Q: What are the two sequences?

A: The target, a HigA family addiction module antidote protein from Spirochaetales: MDKDTYRIDLGTFGDYIKEDWMEPLGLSAYRLAKDIGISSAALGKILAGKNRMSNDVCWRLARYFGTSPNFFLTVQADYELRNSMDLFLKETEDLPVYNWGG

The starting minibinder: SEEEEAEFDAKIDAFMILMLENLDQVDPSSIFDQLLSIFVKVVKSLKKEVTFNEEELEEMFEIFKEFVKEFAGDEDDEELEEFTFEEFIELVQN

A model of the two together, with the target as the first chain:
């Protein structure tokens, strides 16, 4: 069996935004989209895990929530990496490691 | 009021969620017609449980147009510009 349990535990980046930011603050997707000035359809697709968040949306969220400018992109990258981990570990296990020690 | 705004937002979110749930089935070859069919189906389904005022319906219509643009880009603009709110209302009134 692959790591279905591991992937299920992570959810998507969209799930993270909904569960850790929007729900605790009582924010709807409609209201968030309006407040950060993007289309509701565009935000909805990000939250549903159908599109990745762009740099532009990241800056808007960071401004809105008061985080560092790159915060949401770093979280998105972490979700993308962890959600692909089993595949790429298998594909890279035979690659050499660069020797920095001389 | 804040209660009325929250109810408005929740109704629009329910609409957006149902639209998104139906979008995995869209064939690229006739995007507008398929999205319109999904839009009408979603609105009729929600009307069985929730009453919508005109402002809510107008916003749902605007979001439908956003979905068309997200899927089709600029290539379906003519059909989208020709489809009116009044036509939408006729399709969903039963």
């Amino acid at each position: 069996m692959d790591k279905d349990t591991y992937r299920i535990d992570l959810g998507t980046f969209g799930d993270y935004i909904k569960e850790d930011w929007m729900e605790p603050l009582g924010l709807s997707a409609y209201r968030l989209a309006k407040d950060i000035g993007i289309s509701s359809a565009a935000l909805g697709k990000i939250l549903a895990g159908k599109n990745r968040m762009s740099n532009d949306v990241c800056w808007r969220l960071a401004r809105y929530f008061g985080t560092s400018p790159n915060f949401f992109l770093t979280v998105q990258a972490d979700y993308e990496l962890r959600n692909s981990m089993d595949l790429f570990l298998k594909e890279t296990e035979d690659l050499p490691v660069y020797n920095w020690g001389g | 009021s804040e209660e009325e705004e929250a109810e408005f937002d929740a109704k629009i979110d329910a609409f957006m969620i149902l639209m998104l749930e139906n979008l995995d089935q869209v064939d690229p070859s006739s995007i507008f017609d398929q999205l319109l069919s999904i839009f009408v189906k979603v609105v009729k389904s929600l009307k069985k449980e929730v009453t919508f005022n005109e402002e809510e319906l107008e916003e749902m219509f605007e979001i439908f147009k956003e979905f068309v643009k997200e899927f089709a880009g600029d290539e379906d603009d003519e059909e989208l510009e020709e489809f009116t709110f009044e036509e939408f209302i006729e399709l969903v009134q039963n």

Q: Where do they meet?

A: Binder helices 1 and 3 cover a mostly helical site: target Ser28 to Lys34, around Tyr30, and target Ser39 to Lys50. All structures and outcomes here are computed predictions, untested by experiment.

Q: How does the first candidate, with leucine in place of Phe8 and tyrosine in place of Asp13, compare with the start?

A: It probably underperforms by far. In helix 1, the original Phe8 rests on target Tyr30, while Asp13 hydrogen-bonds to the backbone of target Ala29 and Tyr30. The candidate cannot be placed reliably, perhaps because tyrosine is a poor substitute for that compact hydrogen-bond acceptor.

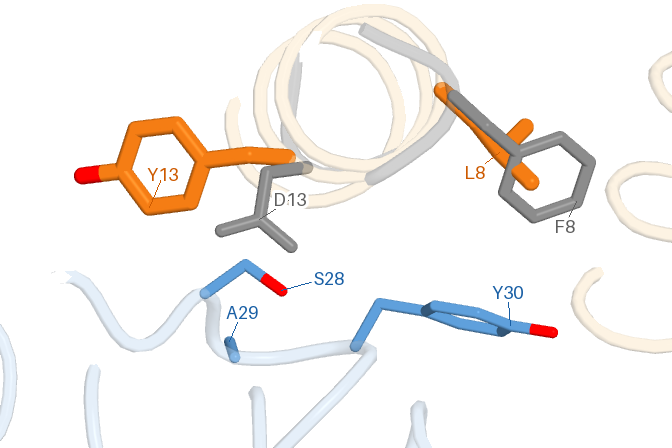
Leu8 and Tyr13 laid onto the earlier pose near target Ser28, Ala29 and Tyr30, with old side chains gray, new ones orange and target residues blue. Throughout, dashed lines are the polar contacts of just the one model drawn; the discussion ignores those that don't recur across predictions.

Q: Are leucine in place of Asp9 and glutamate in place of Ile12 likely to strengthen binding?

A: No, they probably weaken it greatly. Asp9's salt bridge to target Arg31 goes, and a charge replaces the hydrocarbon against target Tyr30. Either could explain why no dependable pose emerges.

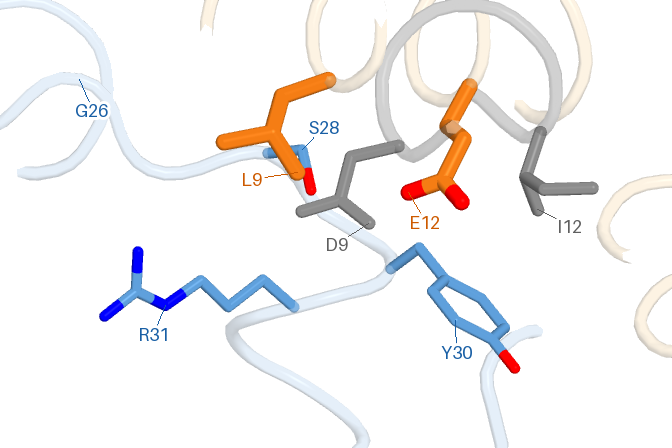
Leu9 and Glu12 near target Tyr30 and Arg31.

Q: Briefly: threonine in place of Asp9, serine in place of Glu70, and binding?

A: Predicted to be badly impaired. Thr9 loses the salt bridge and only grazes the target. In helix 3, Ser70 trades packing on target Ala41 and Ala42 for hydrogen bonds to target Lys45, apparently insufficient compensation.

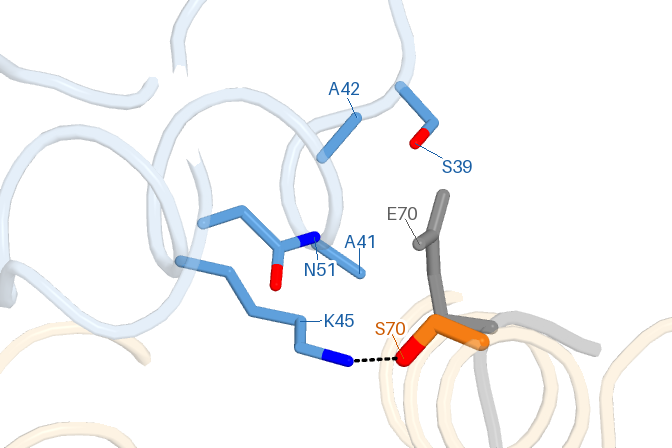
Ser70 near target Ala41, Ala42 and Lys45.

Q: With alanine in place of Phe39 and phenylalanine in place of Met60, is binding stronger or weaker?

A: Stronger, by prediction, making this the incumbent, the best design so far. Neither position, in binder helices 2 and 3, steadily touches the target before or after. Binder Met16 and Ile63 leave target Tyr30, and Met16 meets target Ala29. Internal repacking may help, but the contacts don't explain the gain.

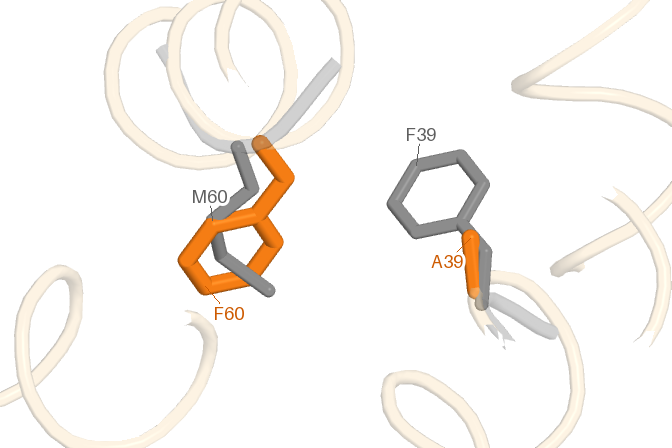
Ala39 and Phe60, with no target residue close enough to draw.

Q: How do methionine in place of Leu20 and alanine in place of Glu70 compare with the incumbent?

A: They probably fall far short. The incumbent's Leu20 lies against target Gly44, Lys45 and Lys50, and its Glu70 against target Ala42. With a more flexible chain at 20 and a stub at 70, the pose becomes uncertain.

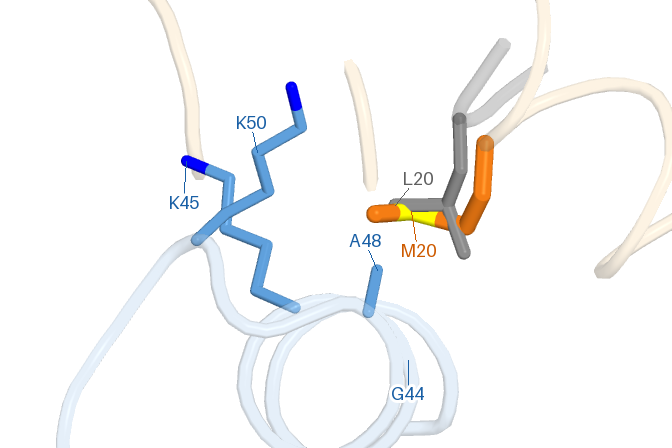
Met20 near target Gly44, Lys45 and Lys50.

Q: Are glutamate in place of Asp9 and methionine in place of Ile12 likely to strengthen binding?

A: Yes, likely, and both are carried forward. Glu9 keeps a hydrogen bond to target Ser28 and exchanges the salt bridge for packing on target Tyr30 and Arg31. Met12 still covers that tyrosine, binder Ile63 returns to it, and binder Glu70 pairs with target Lys45. Fuller coverage of the ring may help.

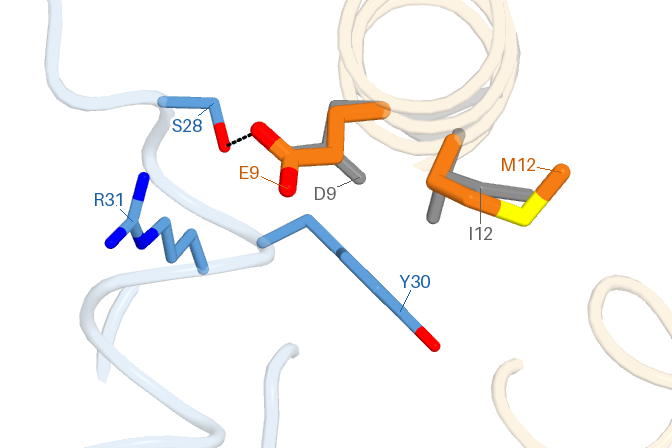
Glu9 and Met12 near target Ser28, Tyr30 and Arg31.

Q: What about arginine in place of Asp13 with histidine in place of Glu59?

A: Binding is predicted to suffer heavily, with no trustworthy pose. Arginine cannot accept backbone hydrogen bonds as Asp13 does. Glu59, in helix 3, hydrogen-bonds to target Tyr30 and pairs with target Lys34, a salt bridge histidine cannot make.

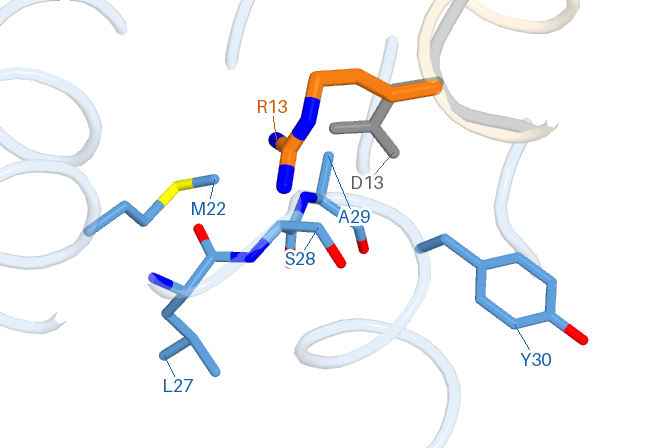
Arg13 laid onto the earlier pose near target Ser28, Ala29 and Tyr30.

Q: Is a candidate with threonine in place of Asp24 and valine in place of Glu70 stronger or weaker?

A: Much weaker, in the prediction. Salt bridges from Asp24 to target Lys50 and from Glu70 to target Lys45 vanish, although Val70 still touches target Ala41 and Lys45. This lysine-bearing patch seems to prefer acidic partners.

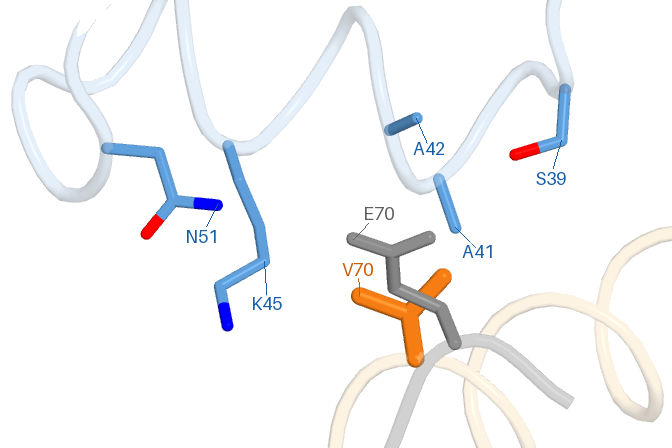
Val70 near target Ala41, Ala42 and Lys45.

Q: How do serine in place of Asp13 and glutamine in place of Glu66 fare?

A: Probably far worse than the incumbent. Ser13 keeps the backbone hydrogen bond to target Tyr30 but loses the one to target Ala29. Gln66, in helix 3, preserves glutamate's contacts with target Ser39 and Ser40. That casts suspicion on serine, though the lost charge at 66 could also matter.

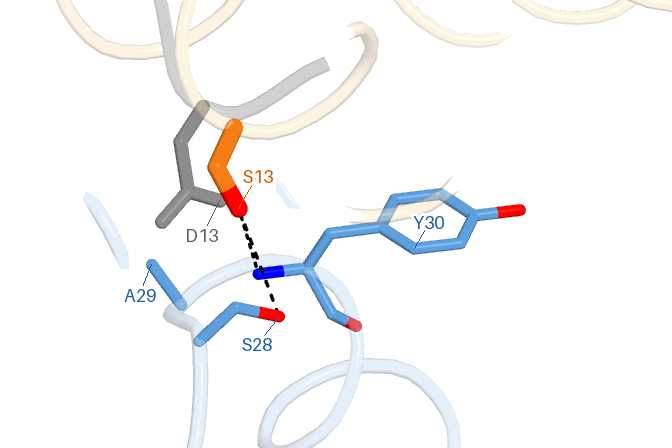
Ser13 near target Ser28, Ala29 and Tyr30.

Q: Are isoleucine in place of Met16 and valine in place of Leu20 likely to strengthen binding?

A: Yes, likely, giving a new incumbent. Position 16 shifts from target Ala29 to Tyr30 while keeping Ser40. Val20 adds target Lys50 to Gly44 and Lys45, and binder Leu23 reaches target Lys45. Compact branched side chains may seat helix 1 more snugly.

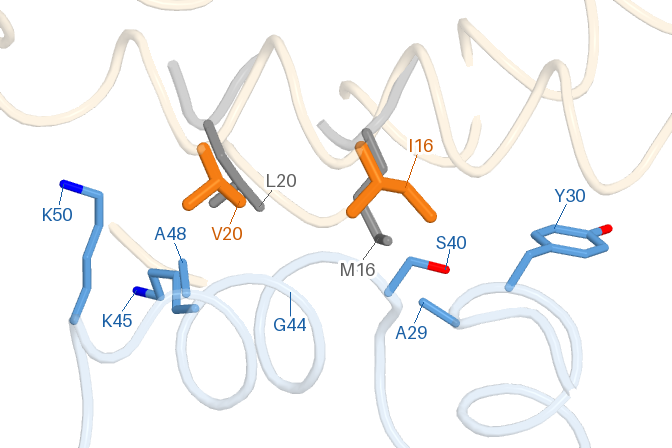
Ile16 and Val20 near target Tyr30, Ser40, Gly44 and Lys45.

Q: Briefly: arginine in place of Glu9, threonine in place of Ile16, and binding?

A: Severe impairment is expected. Arg9 loses the hydrogen bond to target Ser28 and brings positive charge beside target Arg31. The smaller, polar Thr16 leaves target Tyr30 and merely brushes the surface.

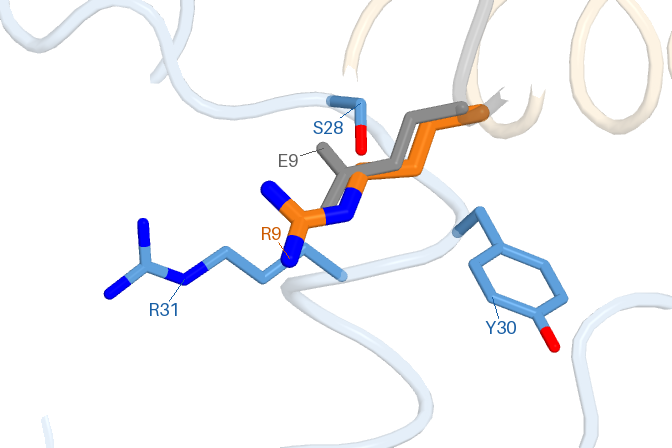
Arg9 near target Ser28, Tyr30 and Arg31.

Q: Stronger or weaker with leucine in place of Phe8 and threonine in place of Glu9?

A: Predicted to be far weaker. Leu8 loses steady contact with target Tyr30, suggesting it lacks phenylalanine's reach. Thr9 touches that ring but gives up the hydrogen bond to target Ser28.

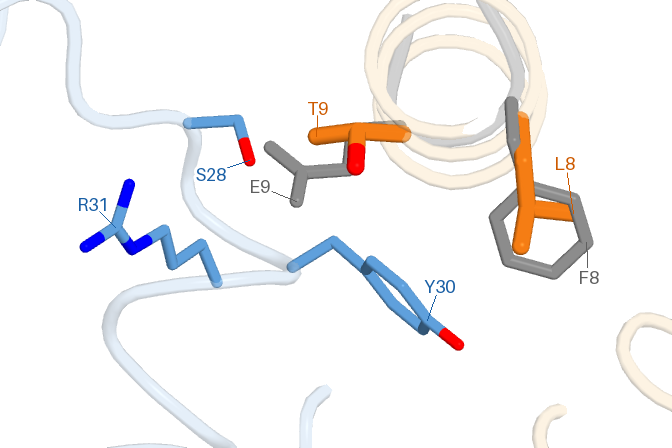
Leu8 and Thr9 near target Ser28, Tyr30 and Arg31.

Q: How do leucine in place of Glu7 and lysine in place of Glu90 compare?

A: They probably match the incumbent, which stays. These positions, in helices 1 and 5, make no lasting target contact in either design, which may be why even a charge reversal is tolerated.

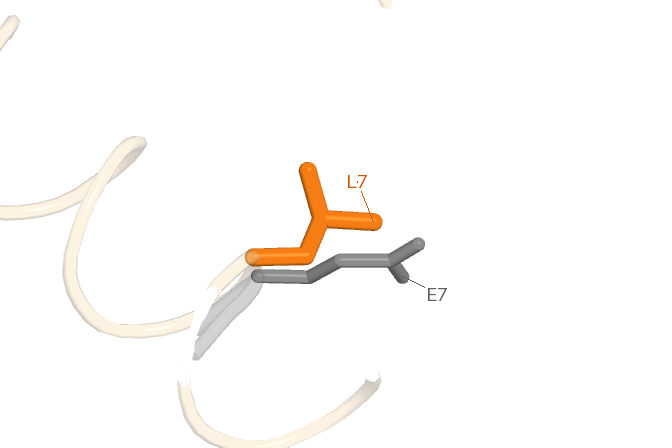
Leu7, with no target residue close enough to draw.

Q: Are histidine in place of Phe8 and isoleucine in place of Glu66 likely to strengthen binding?

A: No, they probably weaken it sharply. His8 still meets target Tyr30, though with a more polar ring. Ile66 only skims the target, and its hydrocarbon cannot replace glutamate's hydrogen bond to the backbone of target Ser40.

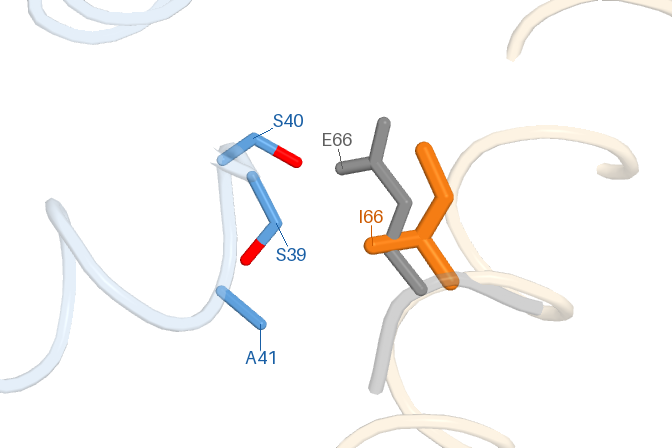
Ile66 near target Ser39, Ser40 and Ala41.

Q: And asparagine in place of Glu66 with histidine in place of Glu70?

A: Predicted binding drops steeply. Asn66, perhaps too short, loses steady contact. His70 retains packing on target Ala41 and Ala42 but not glutamate's hydrogen bond to target Ser39. Binder Glu59 also loses its salt bridge to target Lys34.

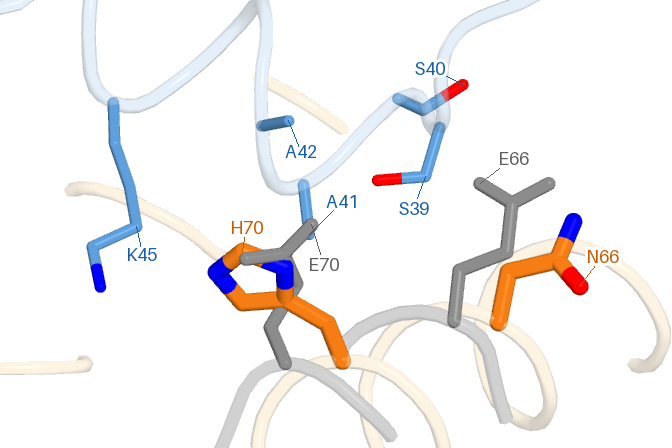
Asn66 and His70 near target Ser39, Ser40, Ala41 and Ala42.

Q: Is a candidate with lysine in place of Glu9 and phenylalanine in place of Leu23 stronger or weaker?

A: Much weaker, as modelled. Lys9 abandons target Ser28 and sits beside target Arg31, where repulsion is plausible. The bulkier Phe23 gives up leucine's packing on target Lys45 and just grazes target Lys50.

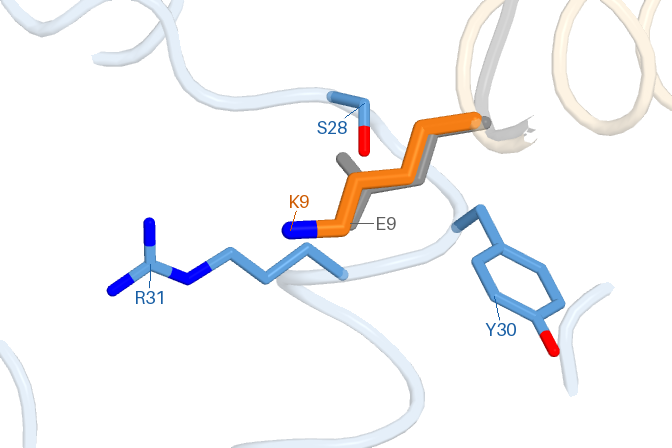
Lys9 near target Ser28, Tyr30 and Arg31.

Q: How do aspartate in place of Glu9 and glutamate in place of Asp74 fare?

A: They probably perform on par, so the incumbent stands. Asp9 swaps contacts with target Ser28 and Tyr30 for a salt bridge to target Arg31, while position 74, in helix 4, stays clear of the target. Either acid seems to serve at 9, hinting that the earlier gain owes more to Met12.

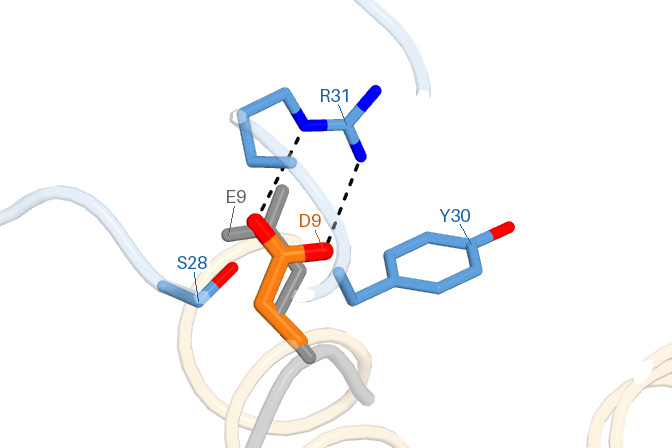
Asp9 near target Ser28, Tyr30 and Arg31.

Q: Which design is best overall?

A: The one carrying Glu9, Met12, Ile16, Val20, Ala39 and Phe60, predicted to bind far better than the start, with a confidently modelled interface: SEEEEAEFEAKMDAFIILMVENLDQVDPSSIFDQLLSIAVKVVKSLKKEVTFNEEELEEFFEIFKEFVKEFAGDEDDEELEEFTFEEFIELVQN

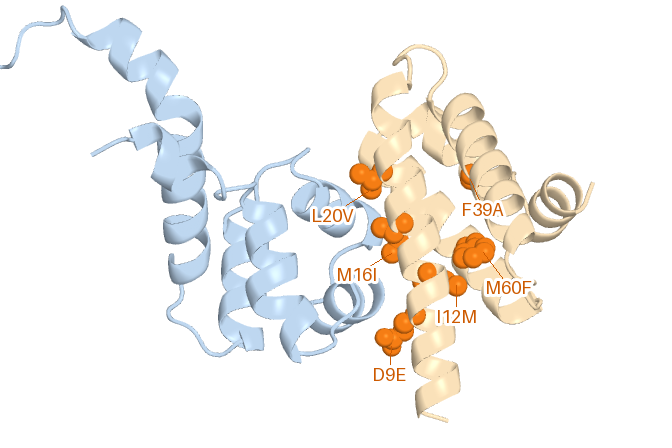
The final complex, target pale blue and binder pale orange, with side chains differing from the start as orange spheres.

Q: What does this target want from a binder?

A: Edits come in pairs, so individual preferences are inferences. The predictions favor hydrophobic cover for target Tyr30 from binder Phe8, Met12, Ile16 and Ile63. Binder Val20 and Leu23 continue that surface against target Lys45, and binder Phe67 rests on target Ala41.

Around this, they favor acids. Binder Asp13 and Glu66 accept hydrogen bonds from the target backbone, and Glu70 bonds to target Ser39. Binder Glu59 and Asp24 pair with target Lys34 and Lys50 respectively, and position 9 takes aspartate or glutamate near target Arg31.

They disfavor positive charge at 9 or 13, polar replacements at 8, 12 or 16, and removing those acids: every candidate that replaces one with a non-acidic residue is predicted to bind far worse.